# A helical minibinder against a bacterial DUF2089 domain-containing protein

Target sequence: MKTSLPPWLEALDEEDQQFLRRFVLSSGSLKALCDEYDVSYPTLRARLDRLISKVKAVEDPRAADAFERKLRVLVADGKIPAALARELLKAHRSAAEER

Starting binder sequence: GRRRDDDDDDEDEEDAEEALADAKAALDAERTAYKDLLDALKTTTTTATTDDLLEAFYDSLYILLEKYHDYFIAEDRYFELLRQQ

Predicted starting complex, target first:
Amino acid sequence: MKTSLPPWLEALDEEDQQFLRRFVLSSGSLKALCDEYDVSYPTLRARLDRLISKVKAVEDPRAADAFERKLRVLVADGKIPAALARELLKAHRSAAEER
Amino acid sequence: GRRRDDDDDDEDEEDAEEALADAKAALDAERTAYKDLLDALKTTTTTATTDDLLEAFYDSLYILLEKYHDYFIAEDRYFELLRQQ
């Protein structure tokens, strides 16, 4: 592919990318998406809000490197507990300080 | 009491309602710009122009998500103030 995806888009899993595609095809209108899916506004707002949270975790300027960004995305996606992510990050930072 | 000044509460609700309307207007404006880029993508036939336009489209999509985020924050703030009454 000649054009690479933005990092925030690549961080999304397949279900998120499919939702985003439907959102794109609805011209970026949550109202139109509610109508197309026959789904309530609160339900679709919550879905979009979760997507935005993942995007913000990828774009968080506090993340020092790619490993930290990946941990933040995994937590936002619910794939690992935040407590585990904190322990892994602590170990990662300790290793970085030794370098 | 100074703790529950009705004039201050009314101003907070009016400020929150105005902020919500402003966030919606910004969202609608960004969605219009987004639609223009999407329409341009549908009509573009050259590879080099398509790559530049696609990058602009991804940037616009990101900004659109940011405007939705702002709108949701304003929406929550307004309804939270209503619930406190």

## The site

The target offers a hydrophobic patch built around W8, L20, F23, V24, L48, L51 and I52. Its borders include the S27–G28–S29 loop and a polar edge at Y41 and R45. The 85-residue binder lays helix 2 across the patch, while helix 1 meets the loop.

All structures, and all verdicts on whether binding rises, falls or holds, are computed rather than measured. Each candidate carries edits to the parent, the best binder so far.

## The central patch and its borders

Candidate 1 combines R31K, L61Q, L65Y and F72Y. Binder R31 rests on the target loop, L61 and L65 share target W8, and F72 touches target L30, R45, L48 and D49. Against the parent, the set is predicted to leave a far poorer binder. No reliable bound arrangement emerges, plausibly because polar groups enter a greasy patch.

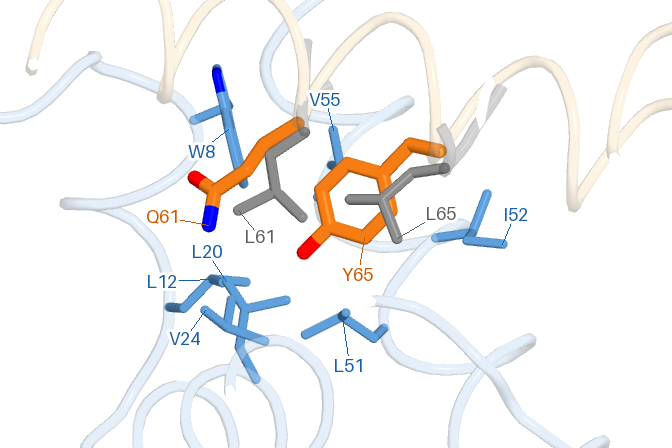
L65Y and L61Q overlaid on the parent's pose near target W8, L20 and I52, with old side chains gray, new ones orange and target residues blue. Here and below, any dashes link polar atoms that lie close in one sampled model; the text counts only contacts that most of the models share.

Candidate 2 makes R31K, Y62R, Y71F and D76E. Besides R31's loop contact, binder Y62 covers target W8, V55 and E59, Y71 grazes target Y41, and D76 pairs with target R45. Frankly, the modelled mutant looks like a big step backward. Its placement is uncertain; arginine may replace the Y62 ring poorly despite the nearby acid.

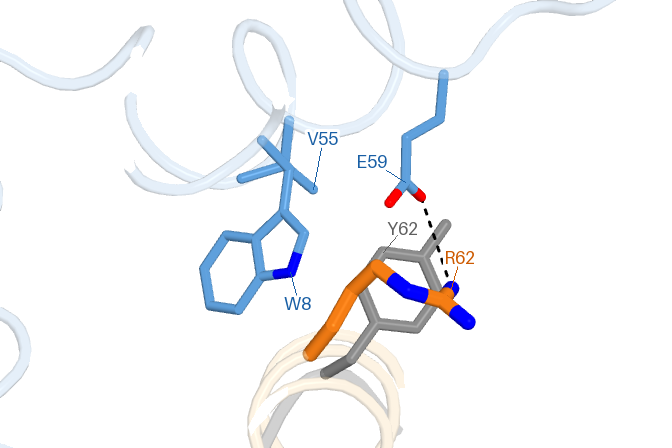
Y62R beside target W8, V55 and E59.

Candidate 3 pairs R31Y with D51G. Binder R31 touches target G28 and S29, while D51 only brushes target K2. Swap these in and the binder is expected to end up weaker. Y31 hydrogen-bonds to the target S27 backbone but leaves S29. That shift, or glycine loosening helix 2, may outweigh the new bond.

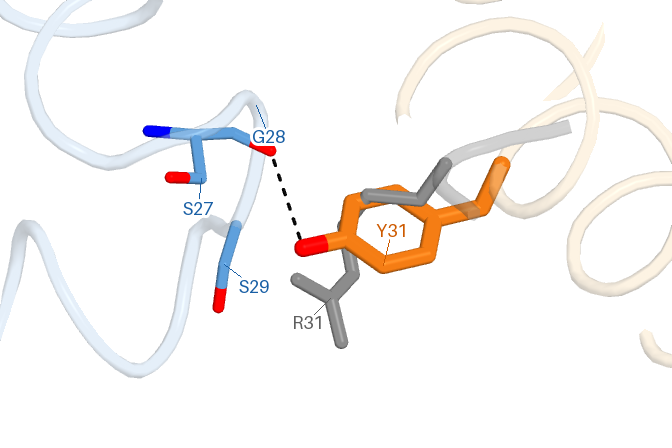
R31Y beside target S27, G28 and S29.

Candidate 4 carries Y34N, Y62N, Y68W and F72Y. Binder Y34 hydrogen-bonds to the target backbone at V24, and Y68 does so at G28 and L30; Y62 and F72 lean on target W8 and L48, respectively. The combination is a large predicted loss for binding. N34 disengages and W68 lacks the bond to target L30, although N62 and Y72 bond to target E59 and D49. New polar links apparently cannot repay the lost packing.

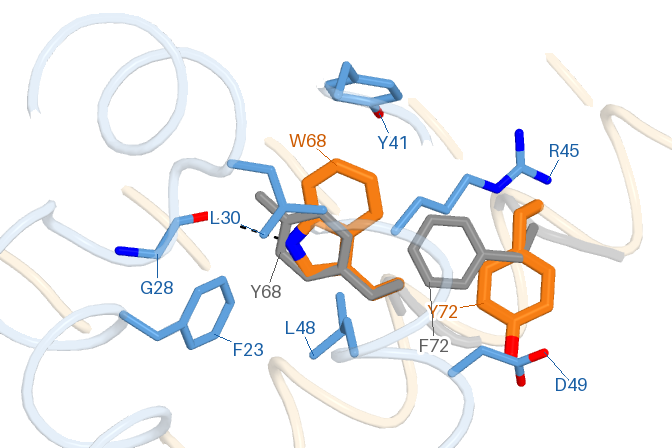
Y68W and F72Y among target F23, G28, L30, R45 and D49.

Candidate 5 introduces L61S and D76V. Binder L61 nestles among target W8, L20, F23 and V24, and D76 forms a salt bridge with target R45. Versus the parent, it is predicted to bind far worse. No dependable complex results; serine is probably too small and polar for the patch, and valine cannot form the bridge.

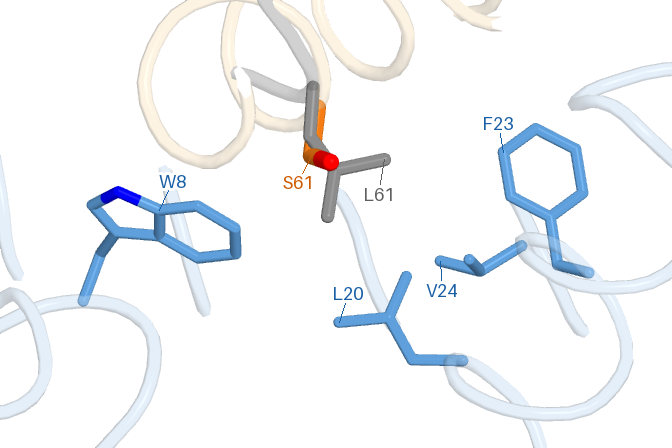
L61S overlaid on the parent's pose near target W8, L20, F23 and V24.

## The loop and the R45 edge

Candidate 6 makes Y34K and F72L, replacing rings that lie against target V24 and the loop, and against target L30 and L48, respectively. The computed effect: much weaker binding to the target. The binding mode is unresolved, but both surfaces may prefer a broad, flat side chain.

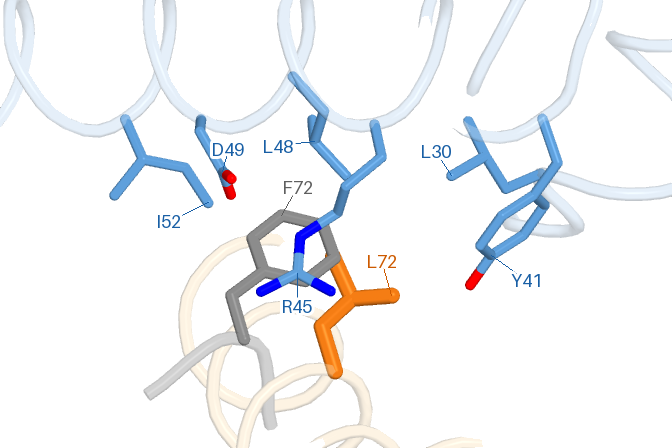
F72L near target L30, R45, L48 and D49.

Candidate 7 combines Y34H, D51R, L54I and E75V. Binder Y34 lines the target loop, D51 skims target K2, L54 has no lasting contact, and E75 bonds to target Y41 and R45. Against the parent, these edits are predicted to make a much poorer binder. New contacts cannot be trusted, though valine's inability to make E75's polar bonds is one possible cause.

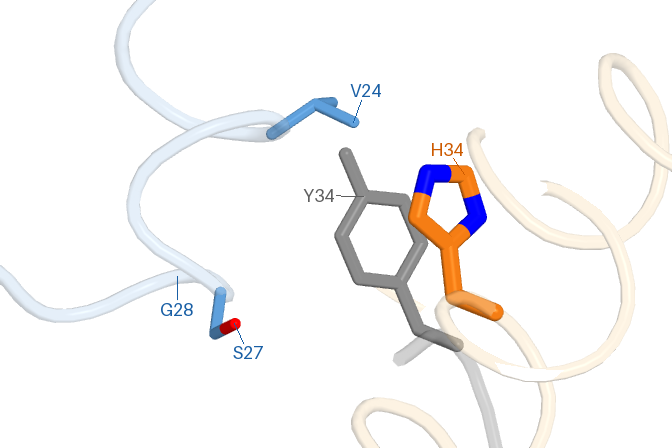
Y34H beside target V24, S27 and G28.

Candidate 8 joins R31Y, at the contact with target G28 and S29, to F72Q, at the contact with target L30 and L48. In the prediction, this mutant looks like a major setback. It finds no convincing placement, perhaps because glutamine's amide suits those leucines poorly.

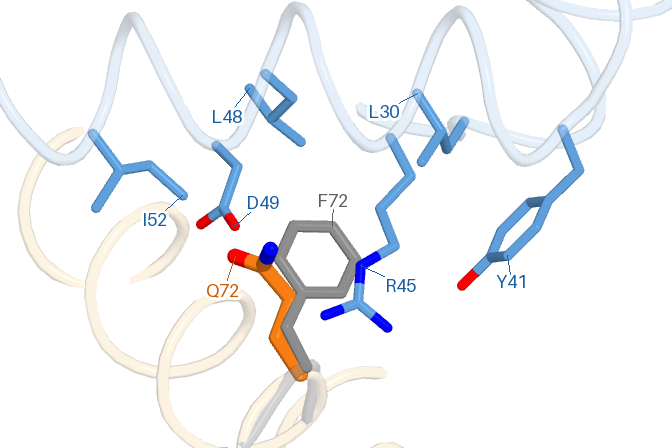
F72Q overlaid on the parent's pose near target L30, R45 and L48.

Candidate 9 carries D51S, H69I, Y71M and F72Y. Binder D51 and Y71 hardly reach the target, H69 touches target I52 and K56, and F72 adjoins target L48. With these swapped in, the binder ends up far weaker in the model. Its position is unsettled, so contacts cannot explain the result.

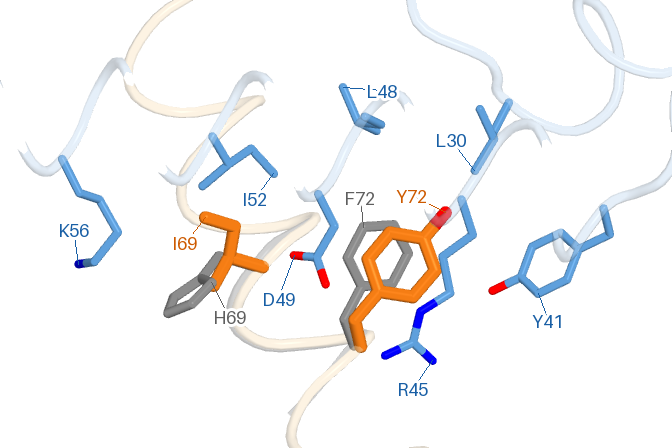
F72Y and H69I overlaid on the parent's pose near target R45, L48, I52 and K56.

Candidate 10 makes Y34W, F57P, F72Y and E75G. Binder Y34 and F57 share target V24, while F72 and E75 share target R45. The set is a heavy loss for predicted binding. No clear bound geometry appears; proline and glycine may destabilize helix 2 as well as removing contacting side chains.

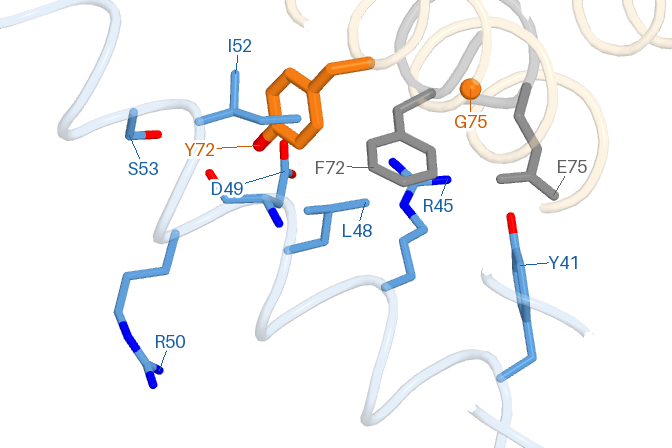
F72Y and E75G overlaid on the parent's pose near target Y41, R45 and D49.

## Helix 2 across W8 and F23

Candidate 11 pairs Y58F with L65F. Binder Y58 lies on target L5, P6 and L9, and L65 on target W8, L51 and I52. Versus the parent, it is predicted to bind better. F58 keeps target L5 and P6, while F65 retains the leucine's partners and adds target L20, F23 and V55. The larger ring probably fills the patch more fully, though neither edit is tested alone. Both carry forward into the new parent.

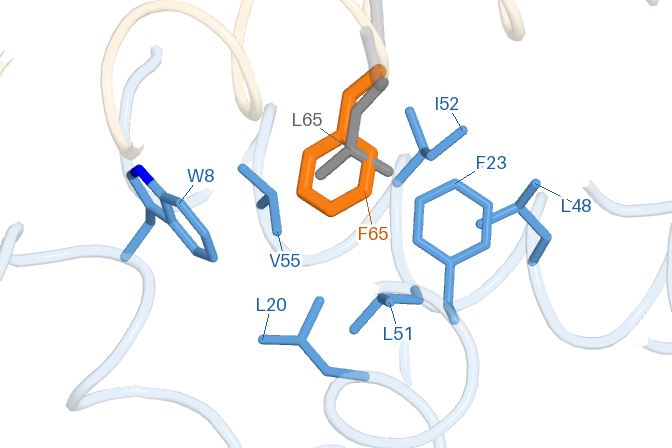
L65F among target W8, L20, F23, L51, I52 and V55.

Candidate 12 combines R31E, F65Q, Y68V and E75N. Binder R31 meets the target loop, F65 occupies the patch, Y68 covers target F23, L30 and L48, and E75 pairs with target R45. The modelled effect: sharply weakened binding. No credible complex forms, likely reflecting the joint removal of central rings and a salt bridge.

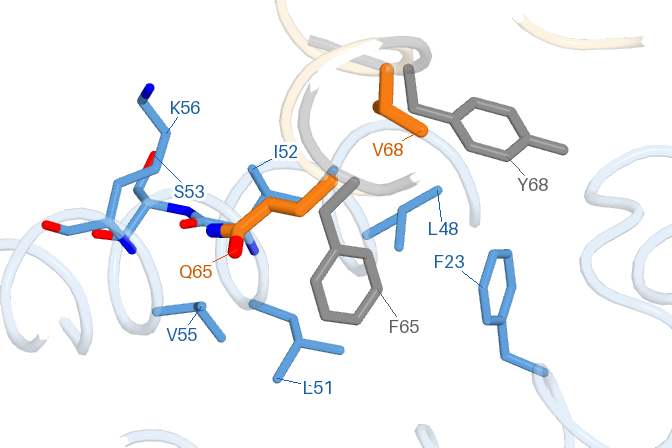
F65Q and Y68V overlaid on the parent's pose near target F23, L48 and I52.

Candidate 13 makes L64M and F72M. Binder L64 touches target F23, and F72 spans target L30, R45, L48 and D49. Against the parent, the pair is predicted to give a far poorer binder. M64 adds target G28, while M72 loses target L30. Flexible methionine may substitute badly for a rigid ring, but these modest contact changes hardly explain so large a drop.

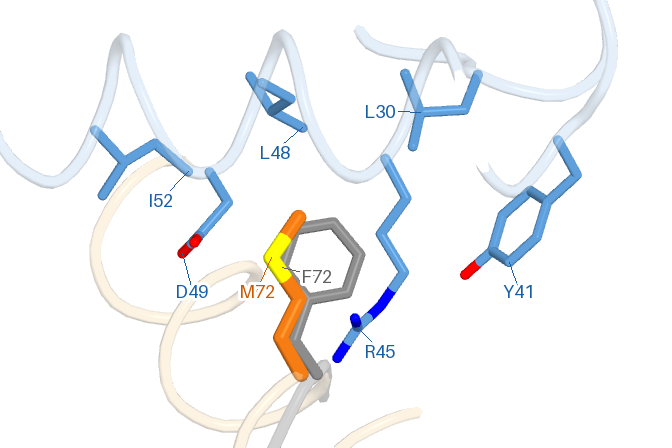
F72M near target L30, R45, L48 and D49.

## Around V24

Candidate 14 carries A33T, Y34F, D52I and A56M. Of these binder residues, only Y34 steadily engages the target, at V24, S27 and G28. The computed mutant looks like an improvement. F34 keeps that packing without the backbone hydrogen bond, L61 regains target L20, and the other edited residues still make no lasting contact. The hydroxyl seems dispensable here, but the contacts do not single out a cause. All four edits enter the new parent.

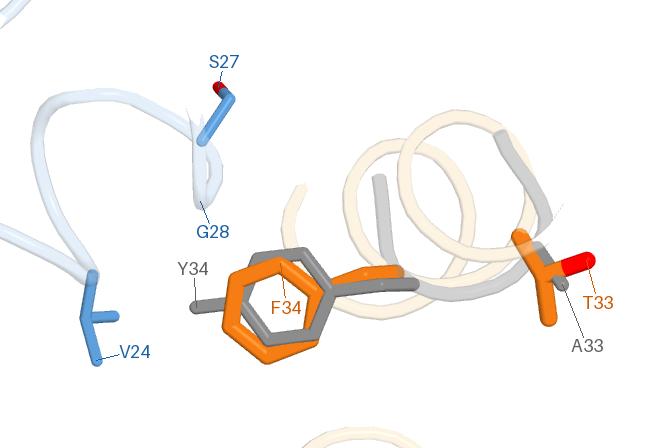
Y34F and A33T with target V24, S27 and G28.

Candidate 15 introduces L38V, F58Y, L61Y and E75D. Binder L38 touches target V24; F58, target L5, P6 and L9; L61, target W8, L20 and F23; and E75, target Y41 and R45. Swap these in and predicted binding ends up much weaker. Y61 gains a bond to the target L20 backbone, but Y58 loses target L5 and D75 loses target Y41. Aspartate may be too short, and tyrosine at 61 may crowd the patch.

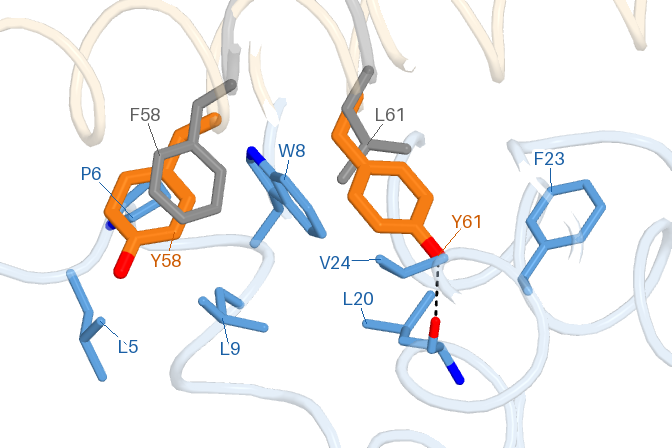
L61Y and F58Y near target L5, P6, W8, L20 and F23.

Candidate 16 pairs K35N with L38V, where the binder touches target S27 and V24, respectively. The pair is roughly binding-neutral in the prediction. N35 bonds to the target S27 backbone, while V38 loses contact and F34 leaves the loop. These changes may cancel, and the parent stays.

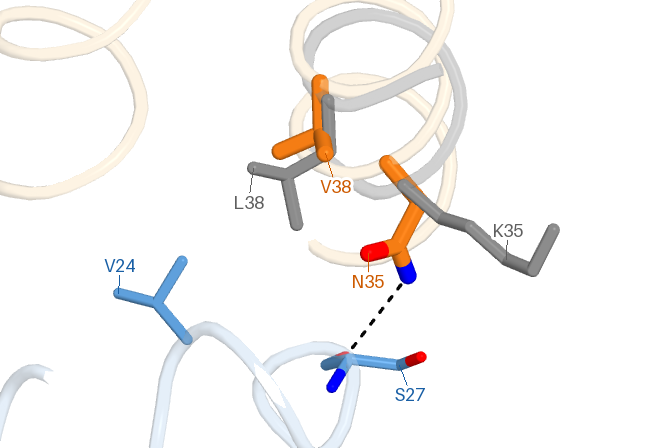
K35N and L38V beside target V24 and S27.

## The whole interface

The best design is candidate 14, carrying A33T, Y34F, D52I, A56M, Y58F and L65F. It is predicted to bind far better than the start, with a confidently modelled interface.

Final binder sequence: GRRRDDDDDDEDEEDAEEALADAKAALDAERTTFKDLLDALKTTTTTATTDILLEMFFDSLYILFEKYHDYFIAEDRYFELLRQQ

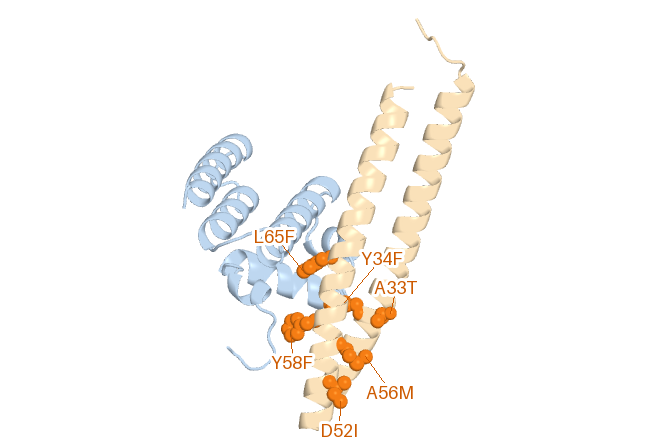
The final complex, with the target pale blue, the binder pale orange and side chains that differ from the start as orange spheres.

The predictions favor a nonpolar face on binder helix 2: phenylalanine at 58 and 65, with leucine at 61 and 64. Binder Y68 combines packing with backbone hydrogen bonds, and F72 covers target L30 and L48. At the edge, acids at binder 75 and 76 pair with target R45, and glutamate at 75 also reaches target Y41. On helix 1, a phenyl ring at 34 suits target V24 and the loop, alongside binder R31.

Because the edits come in groups, advice on single positions remains an inference. The predictions disfavor designs that put polar side chains at binder 61 or 65, replace Y68 or F72, alter the edge acids, or add glycine or proline to helix 2. They favor filling the hydrophobic patch over trading its packing for extra hydrogen bonds.